The starting design is a 112-residue nanobody directed at a rhodanese-like protein from Rubinisphaera.

Target sequence: MQTINRQQARELIDNEPDLAVVEVLNQEEYADFHLPRAEHVPYGDQFDQQIEQKFSDKTRPMLVYCKNTECPASDKAASRLDELGYRSVFDYEAGKVDWKEAGLPVER

Starting nanobody: EVQLVESGGGLVQAGGSLRLSCVASGIIVEKSTMAWYRQPPGNERDWVATIVQILTSYADSVKGRFTVSRDNAKNTLYLQMNSLEPEDTATYYCWDRRSKIWGQGTLVTVSS

Structure prediction before any mutation:
Amino acid sequence: MQTINRQQARELIDNEPDLAVVEVLNQEEYADFHLPRAEHVPYGDQFDQQIEQKFSDKTRPMLVYCKNTECPASDKAASRLDELGYRSVFDYEAGKVDWKEAGLPVER
Amino acid sequence: EVQLVESGGGLVQAGGSLRLSCVASGIIVEKSTMAWYRQPPGNERDWVATIVQILTSYADSVKGRFTVSRDNAKNTLYLQMNSLEPEDTATYYCWDRRSKIWGQGTLVTVSS
Repeated sequence: MQTINRQQARELIDNEPDLAVVEVLNQEEYADFHLPRAEHVPYGDQFDQQIEQKFSDKTRPMLVYCKNTECPASDKAASRLDELGYRSVFDYEAGKVDWKEAGLPVER
Repeated sequence: EVQLVESGGGLVQAGGSLRLSCVASGIIVEKSTMAWYRQPPGNERDWVATIVQILTSYADSVKGRFTVSRDNAKNTLYLQMNSLEPEDTATYYCWDRRSKIWGQGTLVTVSS
């Protein structure tokens, strides 16, 4: 896995139609707002099972994020995805607050 | 009609270097998610590296030794292989994710 910045995340989301975008926060955070195209898979005990059920093609590029730089969940999720065999895992470390504060579009 | 043509394979001594090329037609390499795979003799095809836009990912066994790059003017994907080991002996294939097309492969043999 590798850590990416806001511009790299934007380029991936805008230009990679097969990109899987995954928010790993809880349901309340996801429902509040999330990045475009984001699917919700909370990091926790059921993460492995839920990820493999939703994204069985491990050649698919994966972008994971959480709330901000203080949130450890996206780094843990990205590391776990590497262990599960996903080929291209990107951790948007600055998270969805950075995205929203930059004026980029969100979904609710 | 996507075509991928690998070249640059050969015989090299352990510790040596090679650069493989994958010349593409029918796709634009700059805009494509592409990968390198390798098939050791008598084994299954193993993932080596992937490039998504400018972002690259590597299998643990090659990290720090292999580098993927592009020459967009030549519509070509490269694999620079350094510090080669006998375990790197394989036929190397490039692969385009969207079309699912493979090249024909180029053989790399690393002697001890």

Residues are numbered sequentially along each chain, not by an antibody scheme. All structures and binding effects described here are calculated predictions that only experiments could confirm.

The nanobody sits mainly on its CDR2 and CDR3 loops. In CDR2, V52 and L55 cover a largely hydrophobic patch of the target around I4, L12, P61 and F90, while T56 and S57 hydrogen-bond to the target's Q2. In CDR3, W95 and R97 meet the target loop running from D57 to P61, and framework residue W47 rests against the target's R87. Each round changes the parent sequence, meaning the best design so far, and is judged against it. Swaps are always in the binder.

Round 1 makes Q53→Y and S57→N. The glutamine touches the target's L12 and hydrogen-bonds to E16 and the backbone of E11, and the serine bonds to Q2. The modelled interface is essentially unchanged, so the parent stays. The tyrosine lies against the target's E11 and N15 and the asparagine against S88, so new packing may offset the lost hydrogen bonds.

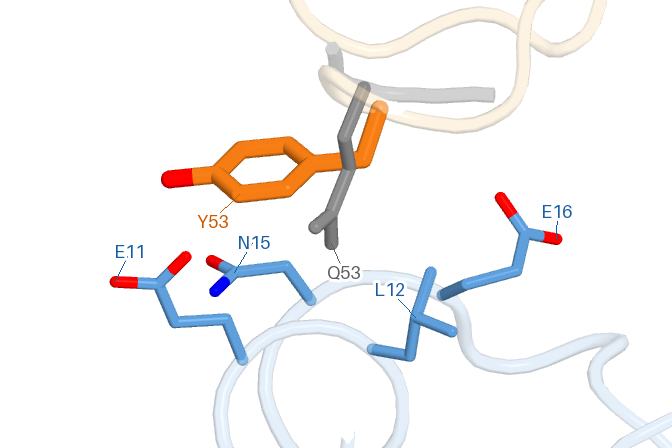
Q53→Y beside target E11, L12, N15 and E16, with the old side chain gray, the new one orange and target residues blue. Throughout, dashed lines are the polar contacts of just the one model drawn; the text goes by what most predictions agree on, which may be fewer bonds.

Round 2 tries R97→D. The arginine lies along the target's T59, R60 and P61 and forms salt bridges with D18 and D57. The modelled interface deteriorates sharply, and no reliable binding arrangement emerges. The likely cause is that a short, negative side chain now faces acidic residues and cannot span the loop.

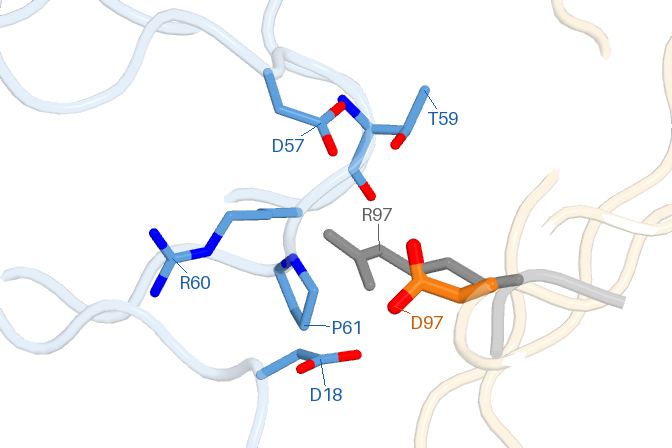
R97→D with target D18, D57, T59, R60 and P61.

Round 3 pairs T50→L with L55→I. The threonine only grazes the target's R87 and S88, whereas the leucine packs against I4, L12 and F90. A steep deterioration follows, with the model unable to place the nanobody confidently. Extra bulk at 50 or branching near the backbone at 55 could each spoil the fit.

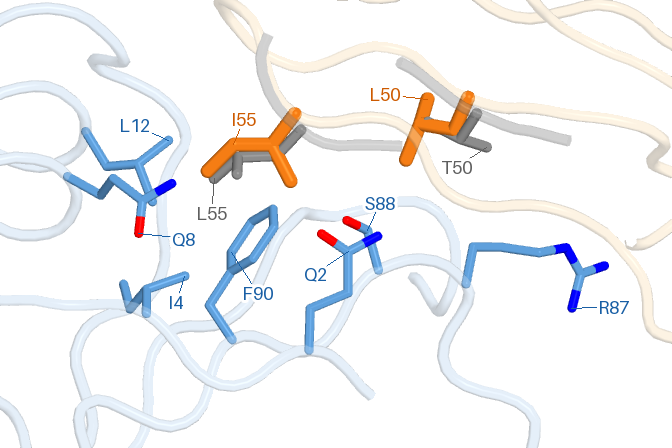
L55→I and T50→L with target I4, L12, R87, S88 and F90.

Round 4 combines S57→T and R97→Y, replacing the serine bonded to the target's Q2 and the arginine paired with its D18 and D57. The modelled interface holds level, and neither swap is kept. The threonine bonds to the backbone of the target's R87 and touches S88 and F90. The tyrosine covers the same target residues as the arginine and hydrogen-bonds to D57, while the binder's R98 picks up a salt bridge to D18. A positive charge at 97 thus seems dispensable.

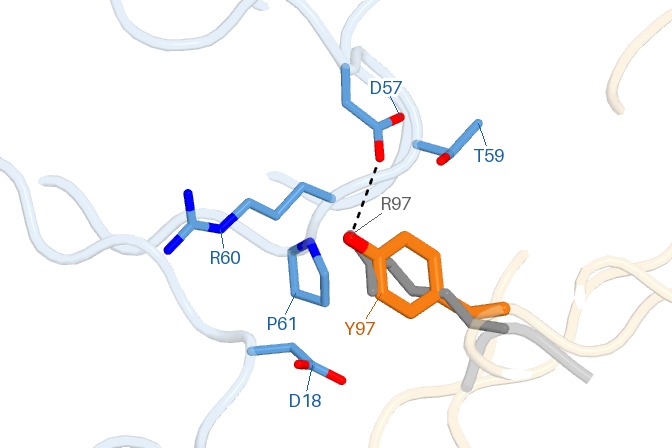
R97→Y with target D18, D57, T59, R60 and P61.

In round 5, T33→P removes a CDR1 hydroxyl that hydrogen-bonds to the target's E16. There is no appreciable change in the modelled interface, and the parent stands. Proline hardly reaches E16, but the binder's R98 now pairs with that glutamate, perhaps making up for small losses elsewhere.

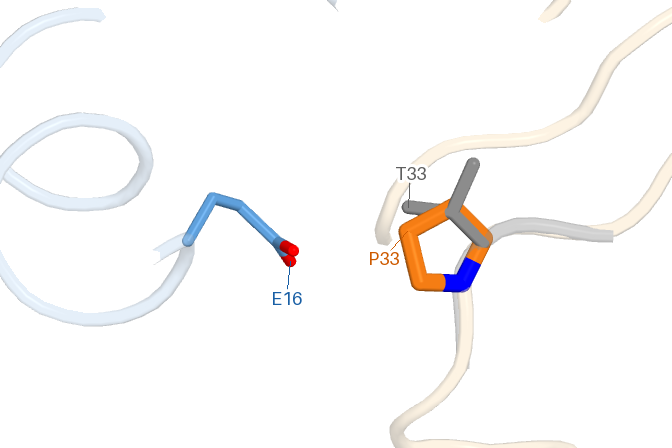
T33→P beside target E16.

Round 6 makes T50→I and V52→D. The threonine has little contact with the target, while the valine nestles against its E16, P61 and F90. The modelled interface deteriorates greatly, leaving no trustworthy pose. Burying a carboxylate by hydrophobic residues and a glutamate would be costly, though the isoleucine may share the blame.

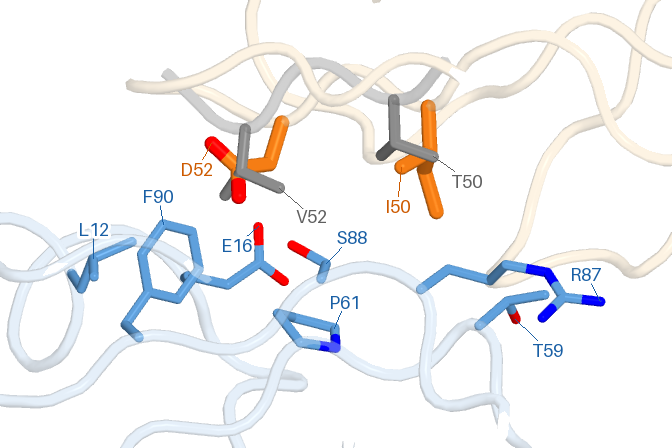
V52→D and T50→I with target E16, P61, R87, S88 and F90.

Round 7 brings L55→T and R97→K, changing the leucine on the target's hydrophobic patch and the arginine on its D57 to P61 loop. The result is a severe deterioration, with no dependable model of the complex. Threonine offers less hydrophobic surface, and lysine keeps the charge but lacks arginine's flat guanidinium group. Either could matter.

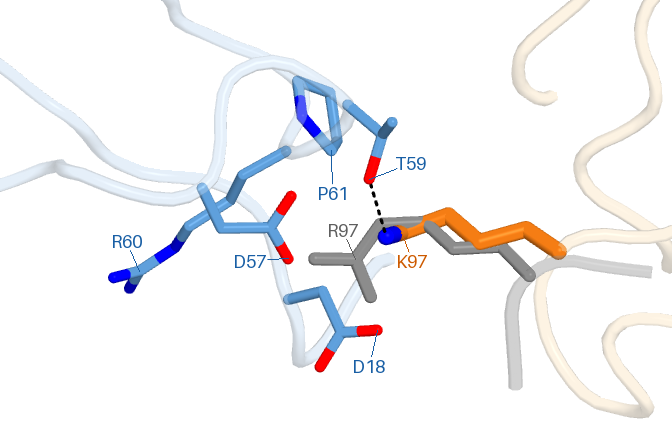
R97→K with target D18, D57, T59, R60 and P61.

Round 8 tests Q53→R with L55→G. The old residues both touch the target's L12, with the glutamine also bonding to E11 and E16 and the leucine reaching I4 and F90. The modelled interface deteriorates. The arginine forms a salt bridge with the target's E11, and the binder's I54 moves onto Q8, L12 and F90, but the hydrogen bonds to Q2 disappear. CDR2 appears to shift to fill the leucine's place, at a cost.

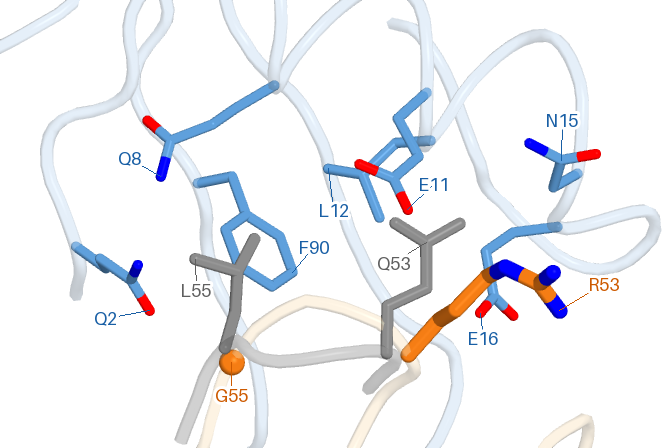
Q53→R and L55→G with target Q2, Q8, E11, L12, E16 and F90.

Round 9 makes the single swap V52→Y, where the valine contacts the target's E16, P61 and F90. The modelled interface deteriorates drastically, and the nanobody's placement becomes uncertain. The space probably cannot hold so large a ring.

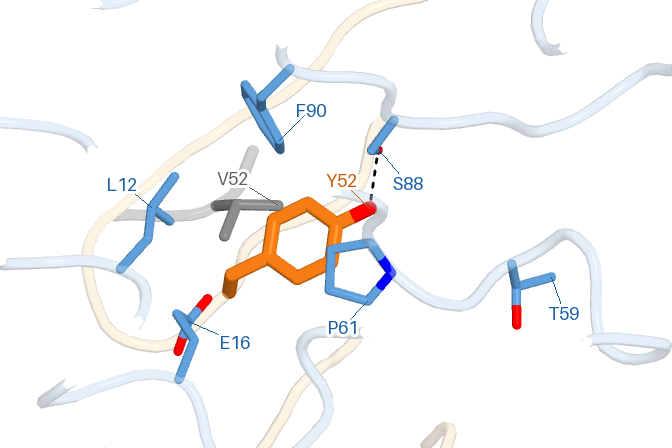
V52→Y with target E16, P61 and F90.

In round 10, T33→V replaces the hydroxyl bonded to the target's E16 with a methyl group. The modelled interface improves, and this becomes the parent sequence. The valine packs against the target's P61. It has nearly the shape of threonine, so nonpolar contact with the proline ring seems worth more here than the hydrogen bond.

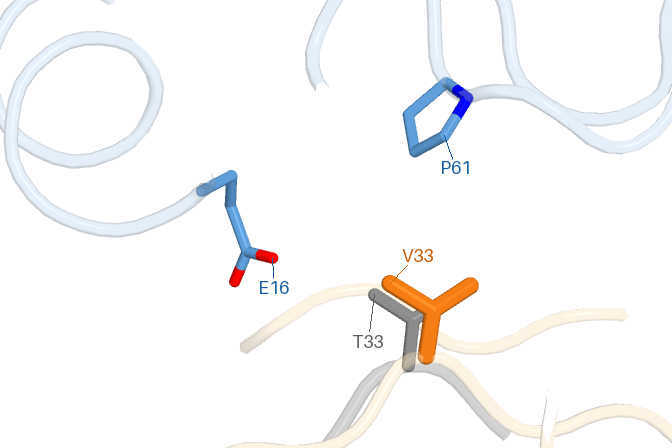
T33→V with target E16 and P61.

Round 11 applies Q53→G and R97→Y. In the current parent, the glutamine contacts the target's E11, L12 and E16, and the arginine pairs with D18 and D57 while lying along T59 to P61. Together the swaps improve the modelled interface, and both are carried forward. The glycine bonds to the target's E16 through its backbone, and the tyrosine packs on D18, T59 and R60. The binder's R98 gains a salt bridge to D18, and its S57 meets the target's S88. Glycine may let CDR2 settle closer, but this round cannot divide the credit.

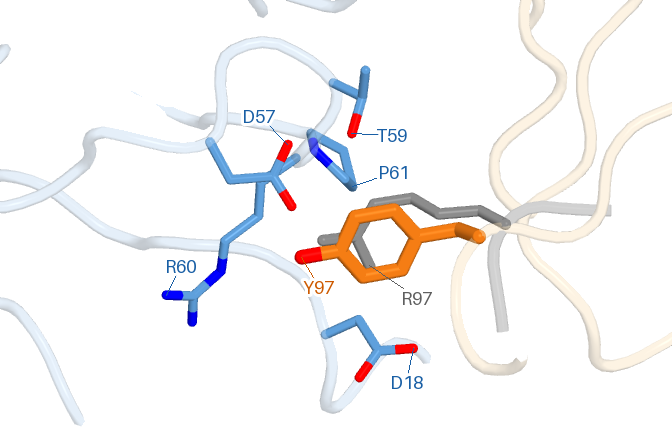
R97→Y with target D18, D57, T59, R60 and P61.

Round 12 tries Y97→Q, removing the ring that rests on the target's D18, T59 and R60. The modelled interface deteriorates markedly. Glutamine hydrogen-bonds to the target's D57 and touches T59, but no longer covers D18 or R60. A hydrogen bond apparently cannot replace that broad contact.

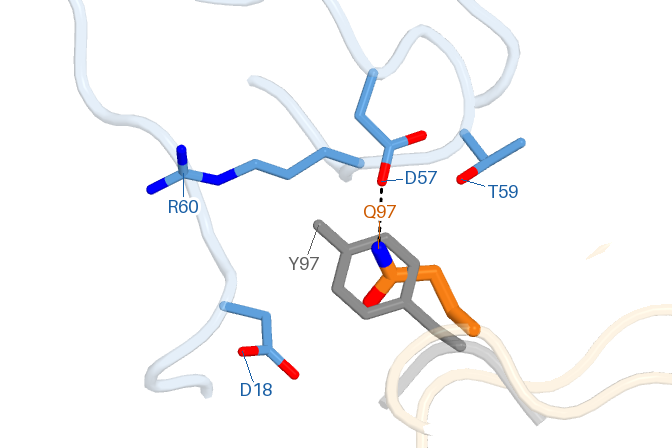
Y97→Q with target D18, D57, T59 and R60.

Round 13 makes W95→Q, at a tryptophan that leans on the target's T59. Here the modelled interface deteriorates, and the parent is retained. The glutamine finds no lasting contact with the target, suggesting that the large indole is needed to reach it.

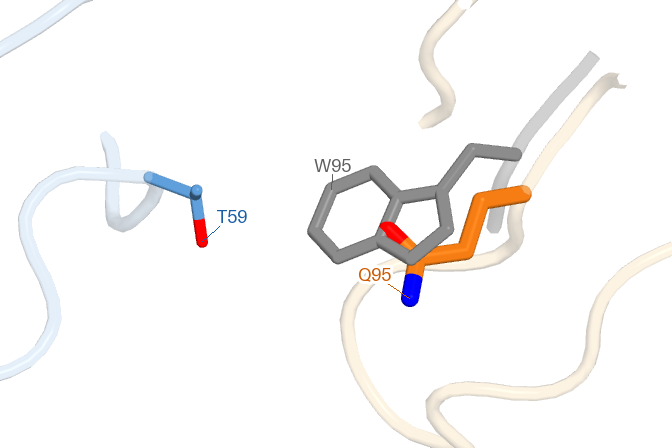
W95→Q beside target T59.

In round 14, G53→Y adds a side chain where the binder's backbone bonds to the target's E16. The swap brings a deterioration in the modelled interface. Tyrosine packs against the target's E11 and N15, as in round 1, but the backbone bond is gone. That close approach, or glycine's flexibility, seems more valuable than the added surface.

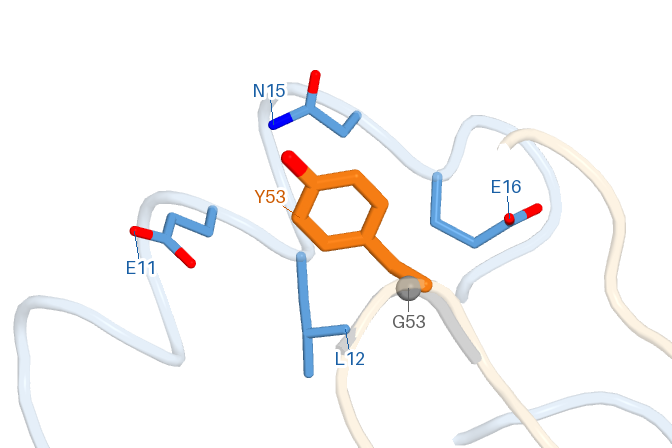
G53→Y with target E11, L12, N15 and E16.

Round 15 tests S57→D, at the serine that bonds to the target's Q2 and touches S88. The modelled interface deteriorates. The aspartate turns to the target's M1, packing on it and bonding to its backbone, and the binder's T50 bonds to S88. These contacts may be a poor exchange, since chain ends are often mobile.

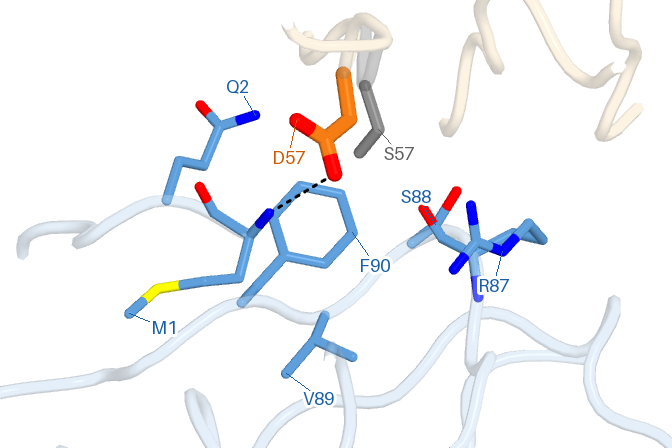
S57→D with target M1, Q2 and S88.

Round 16 makes Y97→I, exchanging the ring on the target's D18, T59 and R60 for a branched aliphatic group. A large deterioration is predicted. Isoleucine touches only the target's R60, so hydrophobicity alone seems insufficient. Tyrosine and arginine, which both serve here, share length and a flat end.

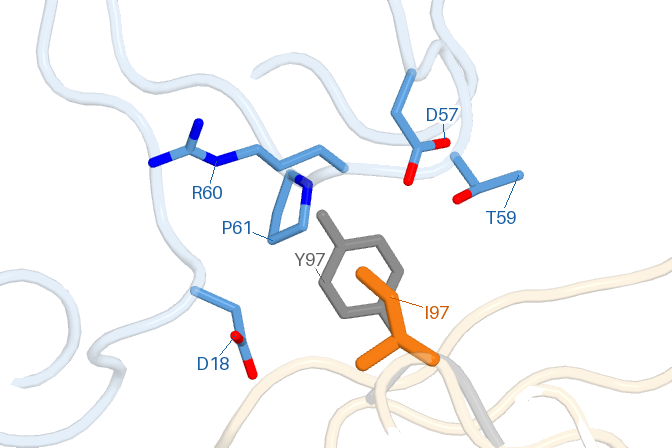
Y97→I with target D18, T59 and R60.

Round 17 joins T50→V and S57→N. The threonine skims the target's R87 and S88, and the serine contacts Q2 and S88. The modelled interface deteriorates steeply. Valine packs on the target's S88, asparagine bonds to the backbone of R87 in place of Q2, and the binder's V33 loses P61. These modest changes do not fully explain so large a drop.

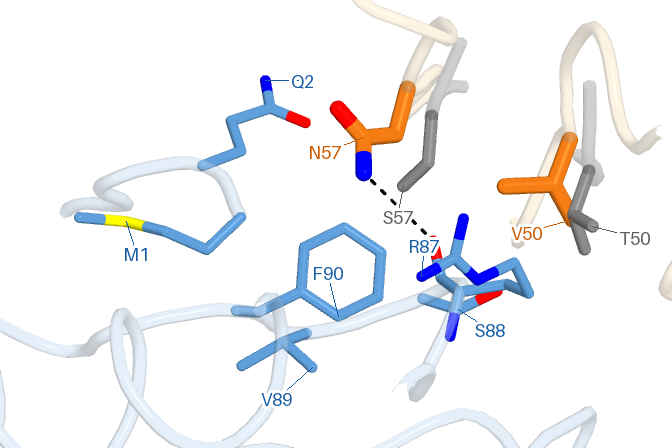
S57→N and T50→V with target Q2, R87 and S88.

Round 18 makes V33→T and G53→Q, replacing the valine on the target's P61 and the glycine bonded to E16 with the starting residues. The modelled interface deteriorates heavily. Both side chains hydrogen-bond to the target's E16, but position 33 leaves P61 and the binder's S57 leaves S88. Y97 is still present, so it evidently does not account for the overall gain alone.

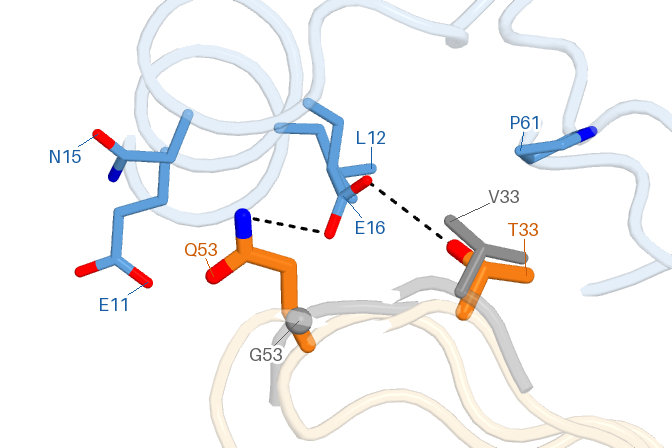
G53→Q and V33→T with target L12, E16 and P61.

The best design is the one from round 11, carrying T33→V, Q53→G and R97→Y. Its modelled interface is confidently placed and greatly improved over the start, and it also includes a salt bridge from the binder's K100 to the target's D57.

Final nanobody: EVQLVESGGGLVQAGGSLRLSCVASGIIVEKSVMAWYRQPPGNERDWVATIVGILTSYADSVKGRFTVSRDNAKNTLYLQMNSLEPEDTATYYCWDYRSKIWGQGTLVTVSS

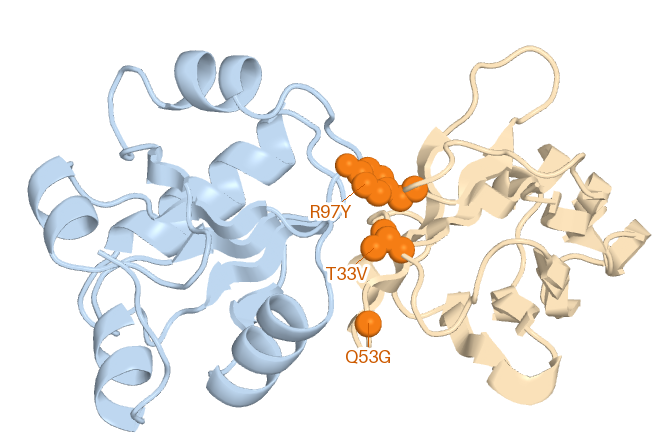
The whole final complex, with the target pale blue, the binder pale orange and side chains that differ from the start as orange spheres.

For this target, the predictions favor compact nonpolar side chains on the patch around L12, P61 and F90, supplied by the binder's V33, V52 and L55. They favor glycine at binder position 53, whose backbone meets the target's E16, and serine at 57, which joins the backbone of T56 in holding the target's Q2. Against the target's T59 and R60 they favor large, flat side chains, namely W95 and Y97, with the binder's R98 and K100 answering the acidic D18 and D57 nearby.

The predictions argue against a bulky ring at binder position 52, tyrosine in place of G53, aspartate at 57 or 97, and smaller side chains at 95 or 97. Every design that alters T50 or L55 also fares worse, though always alongside another swap, so keeping both is the cautious choice.